Substitutions in a minibinder against a halobacterial acyl-CoA thioesterase

The starting design was a 94-residue minibinder that lay along a strand of an acyl-CoA thioesterase from Halobacteria, with two helices resting on the neighbouring surface. All structures and binding changes described here were computed, not measured.

Target sequence: MSDYSFTHDVEVRYHDLDPMGHVNNAVYASYFEQARIAYFEEVLDVPVDEIESVLANLEIDFRRPVEMDHDVTVALRVPELGETSIPMEYEVRADGAVAATGETVQVAVDGETKSSRPIPDSWREQIRTFEGL

Starting binder: GLRQRVRIFPELDEDGDPLLVVEVEAWDDDDDDDDDDDDAVGAVTVYYDADTGEPVDVTVEGLPDDDPFSPASPLELAAAAGFTPADAAALLAR

Binder Gln4, Val6 and Ile8 formed backbone hydrogen bonds with target Phe62, Ile60 and Leu58, while binder Arg3, Arg5 and Arg7 formed salt bridges with the target's acidic pair, Glu59 and Asp61. The binder's first helix met target Ala26, Ala29 and Arg36. Binder Phe83, in the following loop, covered target Leu55 to Asn57, and the second helix touched target Val54 and Val107. Each mutant was built on and compared with the incumbent, the best design so far.

The first mutant combined p.Arg3Glu and p.Phe83Trp. The arginine had paired with target Asp61, and the phenylalanine had covered target Leu55 to Asn57. The modelled interaction got weaker. Tryptophan kept those contacts, but the salt bridges from binder positions 3 and 7 disappeared, suggesting poorer charge complementarity.

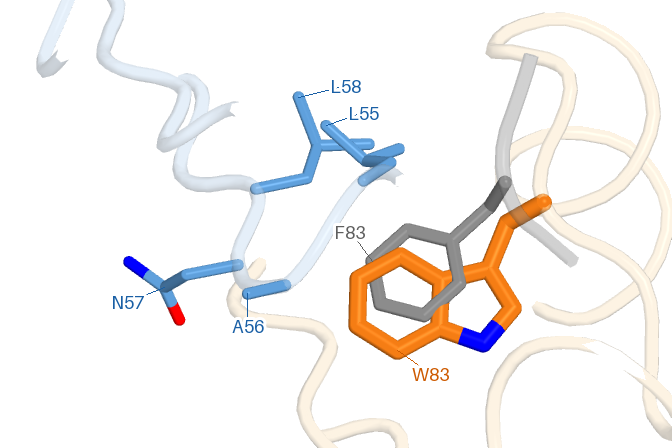
The p.Phe83Trp site, with the old side chain in gray, the new one in orange and target Leu55 to Leu58 in blue. Only one of the repeated predictions is pictured each time, with dashes for its possible hydrogen bonds; the text follows the consensus of the predictions, so the two can differ.

Next, p.Arg5Gln replaced the partner of target Glu59 and Asp61, and p.Leu91Phe changed a second-helix contact with target Val54 and Val107. The pair was predicted to be deleterious. Glutamine offered a hydrogen bond to target Asp61 in place of the salt bridges, and phenylalanine lay against target Leu58 instead. Either change could have been responsible.

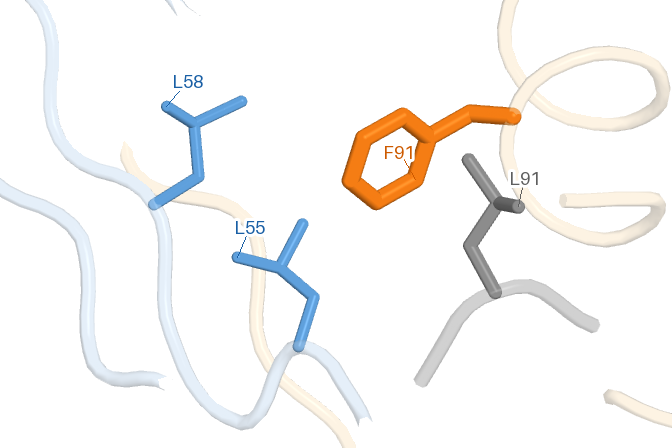
The p.Leu91Phe site with target Leu55 and Leu58, the old binder overlaid on the new pose.

The substitutions p.Pro68Gln, in a loop, and p.Ser73Arg, in the first helix, affected residues with no lasting target contact. The modelled interaction got stronger, and this mutant became the incumbent. Binder Arg73 only grazed target Asn24 and binder Gln68 stayed clear, so the contacts did not explain the gain.

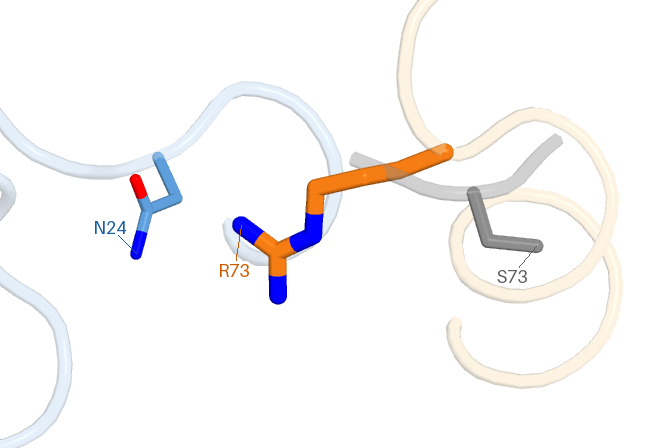
The p.Ser73Arg substitution beside target Asn24.

A loop change away from the interface, p.Asp29Glu, accompanied p.Leu77Ile, where the first helix met target Ala26 and Ala29. The combination was predicted to be neutral and was not retained. Isoleucine rested on target Asn25 and Ala26, binder Leu91 gained target Ala56, and binder Ala81 lost target Ala29, apparently an even exchange.

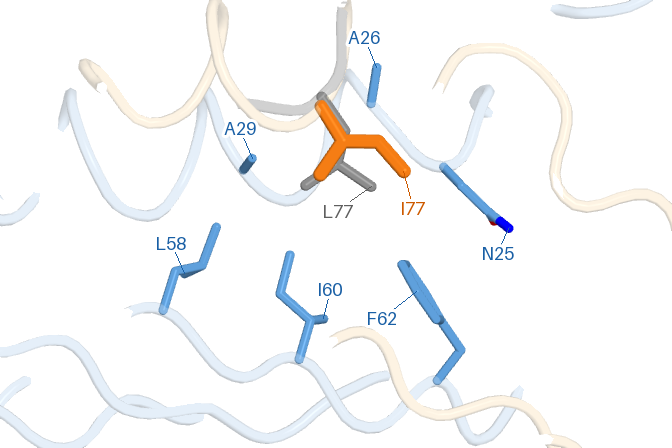
The p.Leu77Ile substitution among target residues including Asn25, Ala26 and Ala29.

Another mutant carried p.Val6Tyr, p.Gly82Tyr and p.Arg94Asn. The valine had contacted target Phe62, the loop glycine had brushed target Glu33, Arg36 and Leu55, and the terminal arginine had touched target Ser115. The set was predicted to be very harmful. Binder Tyr6 hydrogen-bonded to target Asn25 and binder Tyr82 reached target Glu33, but binder Ala81 and Phe83 left target Leu58. The added rings may have crowded out existing packing.

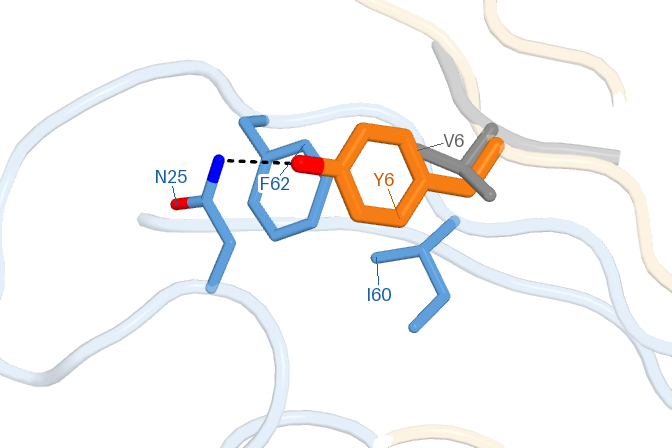
The p.Val6Tyr substitution with target Asn25, Ile60 and Phe62.

Then came p.Ala43Thr, p.Leu77Ile, p.Ala80Asn and p.Asp87Ala. Binder Ala43 lay in a strand outside the interface; the others had touched target Ala26 and Ala29, Ser30, and Val54, respectively. Predicted to be beneficial, all four entered the incumbent. Binder Asn80 hydrogen-bonded to the backbone of target Ala26 and rested on Ala29 and Ser30 nearby, while binder Ala87 met hydrophobic target Val54 without a charge. Both were plausible contributors, though neither was tested alone.

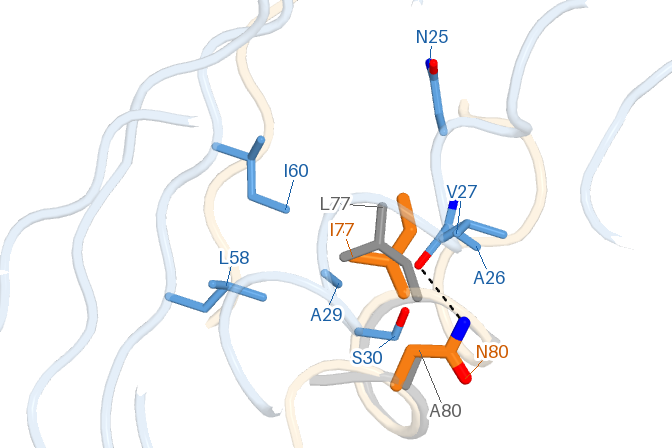
The p.Ala80Asn and p.Leu77Ile substitutions near target Asn25, Ala26, Ala29 and Ser30.

The substitution p.Glu61Ser, in a strand clear of the target, was paired with p.Ala88Leu, where the second helix skimmed target Val54 and Leu55. The modelled interaction got much weaker. Leucine made only glancing contact with target Leu55 and Ala56, and serine made no steady contact, leaving the loss unexplained.

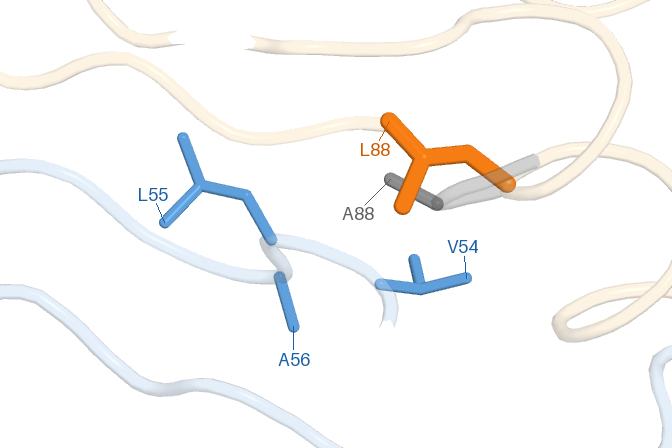
The p.Ala88Leu substitution with target Val54, Leu55 and Ala56.

The set p.Arg3Tyr, p.Asn80Ala, p.Phe83Asp and p.Leu91Phe altered the respective partners of target Asp61, Ala26, Leu55 to Leu58, and Val54 and Val107. It was predicted to be strongly deleterious. The arginine's salt bridge and the asparagine's hydrogen bond vanished, and binder Phe91 moved to target Val109 and Lys114 to Ser116. Binder Asp83 scarcely reached the target, probably being too short and polar for this largely nonpolar patch.

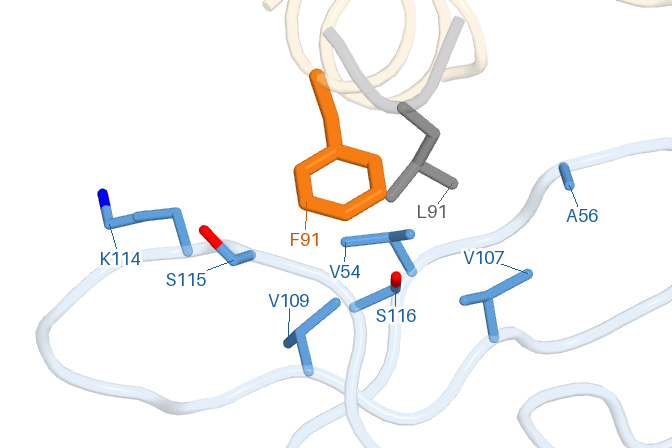
The p.Leu91Phe substitution near target Val54, Val107, Val109 and Lys114 to Ser116.

With p.Ile8Leu, p.Arg73Glu, p.Ala87Ser and p.Leu91Phe, the affected contacts were target Leu58 for the isoleucine, Ala26 for the arginine, and the Val54 patch for the other two. A much weaker modelled interaction resulted. The new residues largely kept their partners, but binder Glu73 drew back from target Ala26, and binder Ala81 and Phe83 lost target Leu58. Packing around that leucine may have been sensitive to shape.

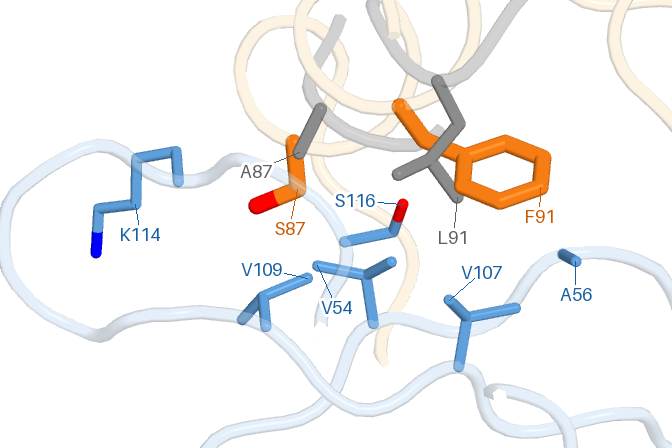
The p.Leu91Phe and p.Ala87Ser substitutions near target Val54, Ala56 and Val107.

The next mutant combined p.Arg5His, p.Ala81Met, p.Leu91Phe and p.Arg94Tyr. Binder Arg5 had engaged target Glu59 and Asp61, the alanine target Arg36 and Leu58, and the leucine target Val54 and Val107; binder Arg94 was now free. The changes were predicted to be severely harmful. No reliable binding arrangement emerged, so contacts could not identify a cause.

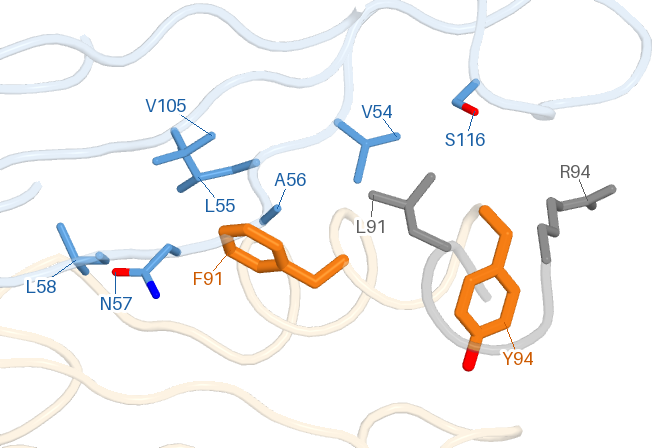
The p.Leu91Phe and p.Arg94Tyr sites near target Val54 to Leu58, the mutant overlaid on the earlier pose.

In p.Arg3Lys, p.Val6Thr, p.Glu76Ala and p.Arg94Lys, the first three positions had contacted target Asp61, Phe62 and Ala26, respectively, and the fourth had no stable partner. The modelled interaction weakened greatly. Although several changes were conservative, the binder could not be placed with confidence, and the reason remained unclear.

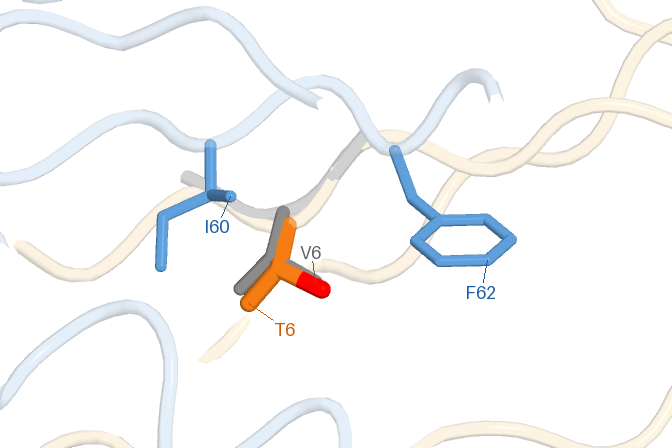
The p.Val6Thr substitution with target Ile60 and Phe62.

The substitutions p.Glu76Lys, p.Gly82Met and p.Leu91Ile changed a contact with target Ala26, the lightly touching loop glycine, and the partner of target Val54 and Val107. Together they were predicted to be highly deleterious. The binder shifted, bringing its Met82 to target Asn24 and its Ile91 to target Ala29 and Leu58, while its Asn80 hydrogen bond broke. The new contacts apparently did not compensate for unseating the first helix.

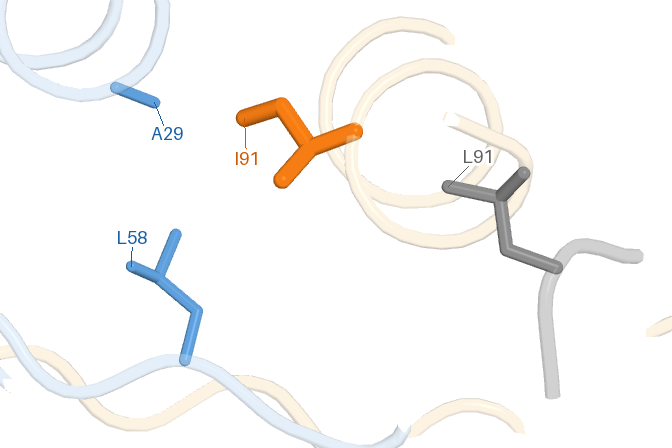
The p.Leu91Ile site with target Ala29 and Leu58, the old binder overlaid on the new pose.

Aromatic rings entered through p.Gln4Trp, at the backbone pairing with target Phe62, and p.Gly82Phe, near target Glu33, Arg36 and Leu55. The modelled interaction became far weaker, and no dependable pose was found. Excess bulk was a possible cause, but there were no contacts to confirm it.

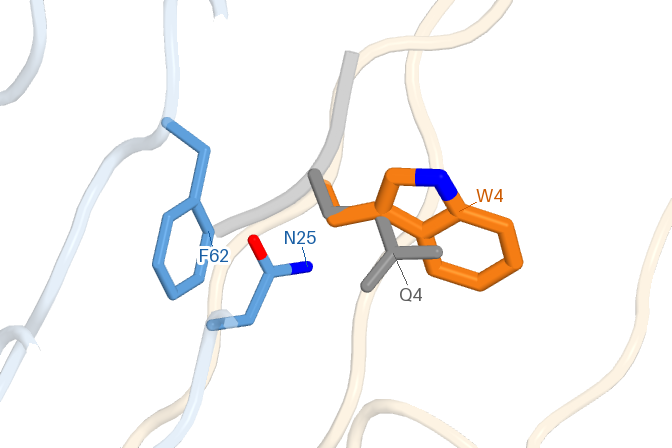
The p.Gln4Trp substitution with target Asn25 and Phe62.

The same partner of target Phe62 was changed by p.Gln4Pro, alongside p.Val21Ile at a noncontacting site in the second strand. This was predicted to be harmful. Proline kept a backbone hydrogen bond with target Phe62 and also leaned against it, so the contacts showed no obvious defect. Its rigid backbone and missing amide hydrogen may nevertheless have suited the strand poorly.

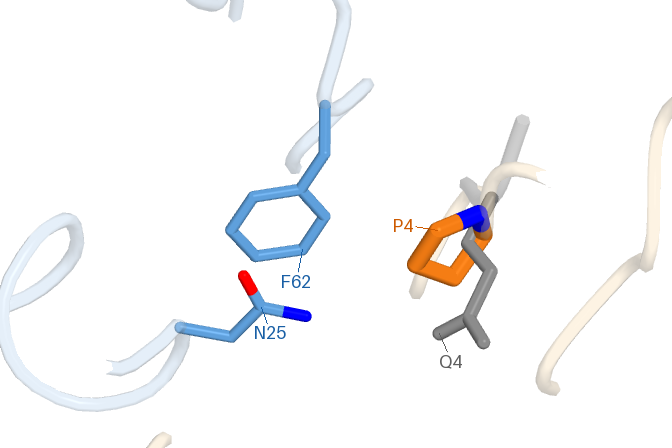
The p.Gln4Pro substitution with target Asn25 and Phe62.

Next, p.Val21Ile was joined by p.Pro74Leu in the first helix and p.Arg94Asn at the terminus, all at sites lacking steady target contact. The mutant was predicted to be helpful and became the incumbent. None of the new residues engaged the target, although binder Gln4 gained a hydrogen bond to target Asn25 and binder Ala81 lost target Leu58. The effect was probably indirect, perhaps through the binder's own fold.

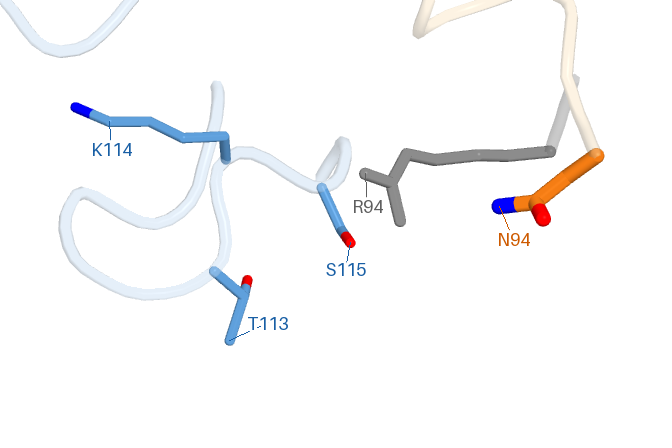
The p.Arg94Asn substitution with target Thr113, Lys114 and Ser115.

The combination p.Arg3Lys, p.Glu76Phe and p.Ala81Ser replaced residues that had bridged to target Asp61, touched target Ala26 and made a backbone hydrogen bond to target Arg36. The modelled interaction weakened sharply. All those contacts were lost, as was the hold of binder Asn80 on target Ala26 and Ala29, suggesting that the first helix no longer sat closely.

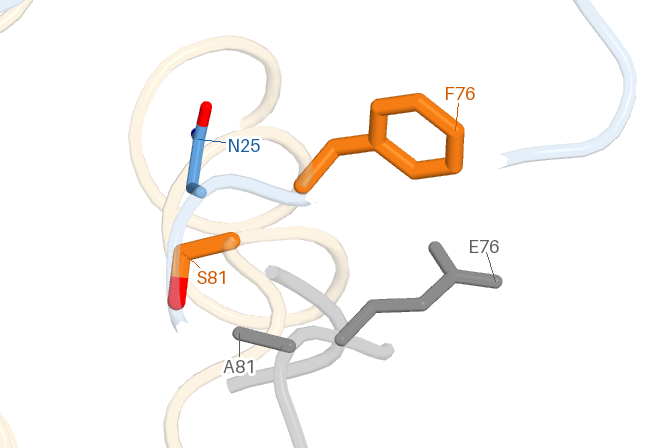
The p.Ala81Ser and p.Glu76Phe sites with target Asn25, the old binder overlaid on the new pose.

Another mutant coupled p.Gln4Met, at the partner of target Asn25 and Phe62, with p.Glu76Gln, p.Ile77Gly and p.Ala81Leu, on the helix face meeting target Asn25, Ala26 and Arg36. It was predicted to be very deleterious. Binder Leu81 contacted target Ala29, Ser30 and Glu33, but the pose moved and the hydrogen bonds to target Asn25 and Ala26 disappeared, along with the binder's Arg7 salt bridge. Redistributing bulk along the helix may have spoiled its fit.

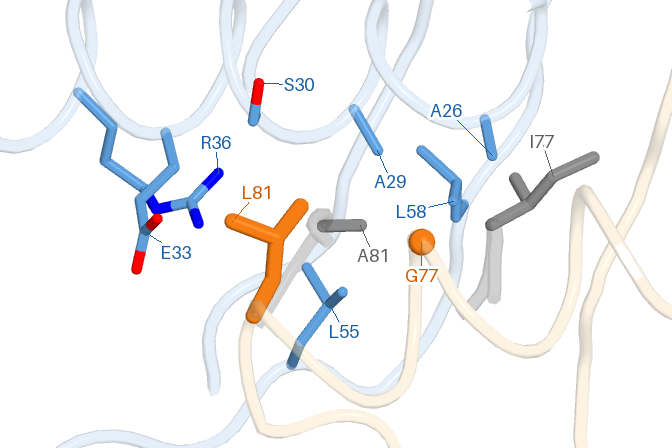
The p.Ala81Leu and p.Ile77Gly substitutions near target Ala26, Ala29, Ser30 and Glu33.

The substitutions p.Ile8Val, p.Phe9Trp, p.Phe83Tyr and p.Ala88Ile surrounded target Val54 to Leu58, where binder Ile8 and Phe83 had fitted closely and the other two loosely. The modelled interaction got much weaker. Binder Tyr83 hydrogen-bonded to the backbone of target Ala56 and Asn57 but lost target Leu58, which binder Val8 still touched. The polar bonds may not have repaid the reduced hydrophobic packing.

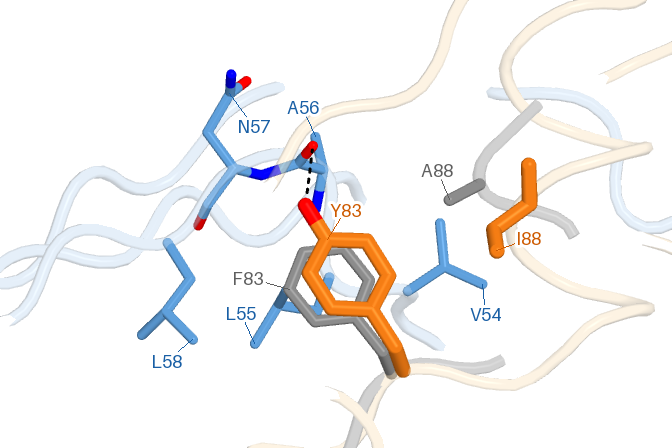
The p.Phe83Tyr and p.Ala88Ile substitutions with target Val54 to Leu58.

In a further mutant, p.Arg3Lys and p.Arg5Gln changed partners of the target's acidic pair, while p.Glu76Ser and p.Ala87Ser changed contacts with target Ala26 and Val54. The set was predicted to be strongly harmful. Neither strand position kept a salt bridge, although binder Gln5 hydrogen-bonded to target Asp61, and binder Asn80 left target Ala29. Lost charge pairing probably contributed.

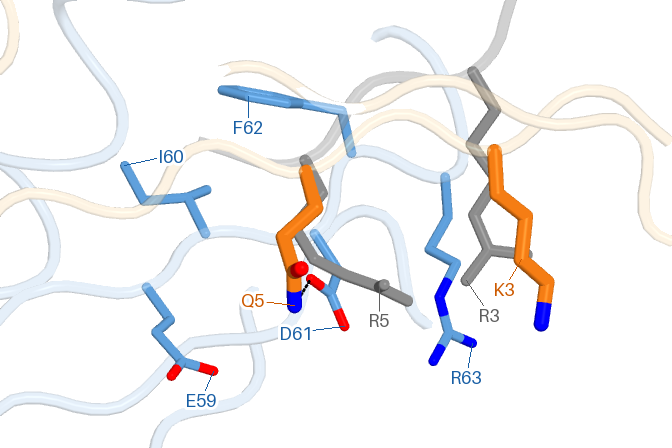
The p.Arg5Gln and p.Arg3Lys substitutions with target Glu59 to Arg63.

The best design overall carried p.Val21Ile, p.Ala43Thr, p.Pro68Gln, p.Ser73Arg, p.Pro74Leu, p.Leu77Ile, p.Ala80Asn, p.Asp87Ala and p.Arg94Asn. Its modelled interaction was much stronger than that of the starting design, and its interface was predicted with confidence.

Final binder: GLRQRVRIFPELDEDGDPLLIVEVEAWDDDDDDDDDDDDAVGTVTVYYDADTGEPVDVTVEGLPDDDQFSPARLLEIAANAGFTPAAAAALLAN

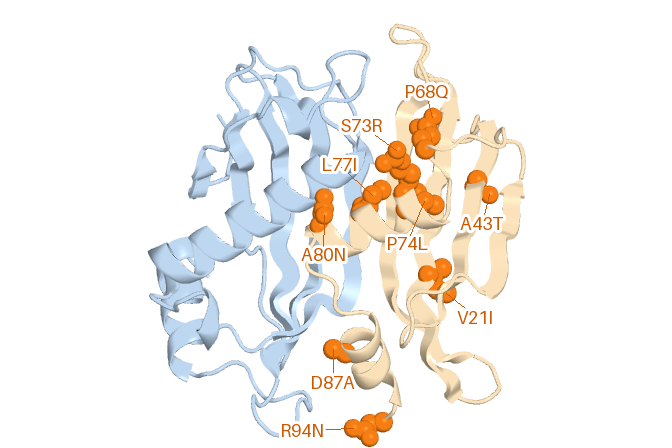
The final complex, with the target in pale blue, the binder in pale orange and side chains that differ from the start as orange spheres.

The predictions favored a binder strand that paired with target Leu58 to Phe62, with Gln4, Val6 and Ile8 supplying backbone bonds and Arg3, Arg5 and Arg7 facing the target's acidic pair. Against the target helices they favored binder Glu76, an aliphatic residue at 77, a hydrogen-bonding Asn80 and a small Ala81. Binder Phe83 suited target Leu55 to Leu58, and the binder's nonpolar Ala87 and Leu91 suited the patch around target Val54. Predicted gains also came from changes outside the interface that left these anchors in place.

The predictions disfavored mutants that replaced binder Arg3 or Arg5, even with lysine at position 3, added bulk at binder positions 6, 81, 82 or 88, or exchanged binder Gln4, Ile8, Glu76, Phe83 or Leu91. Because every mutant carried more than one substitution, these preferences were inferred from recurring patterns and were not established residue by residue.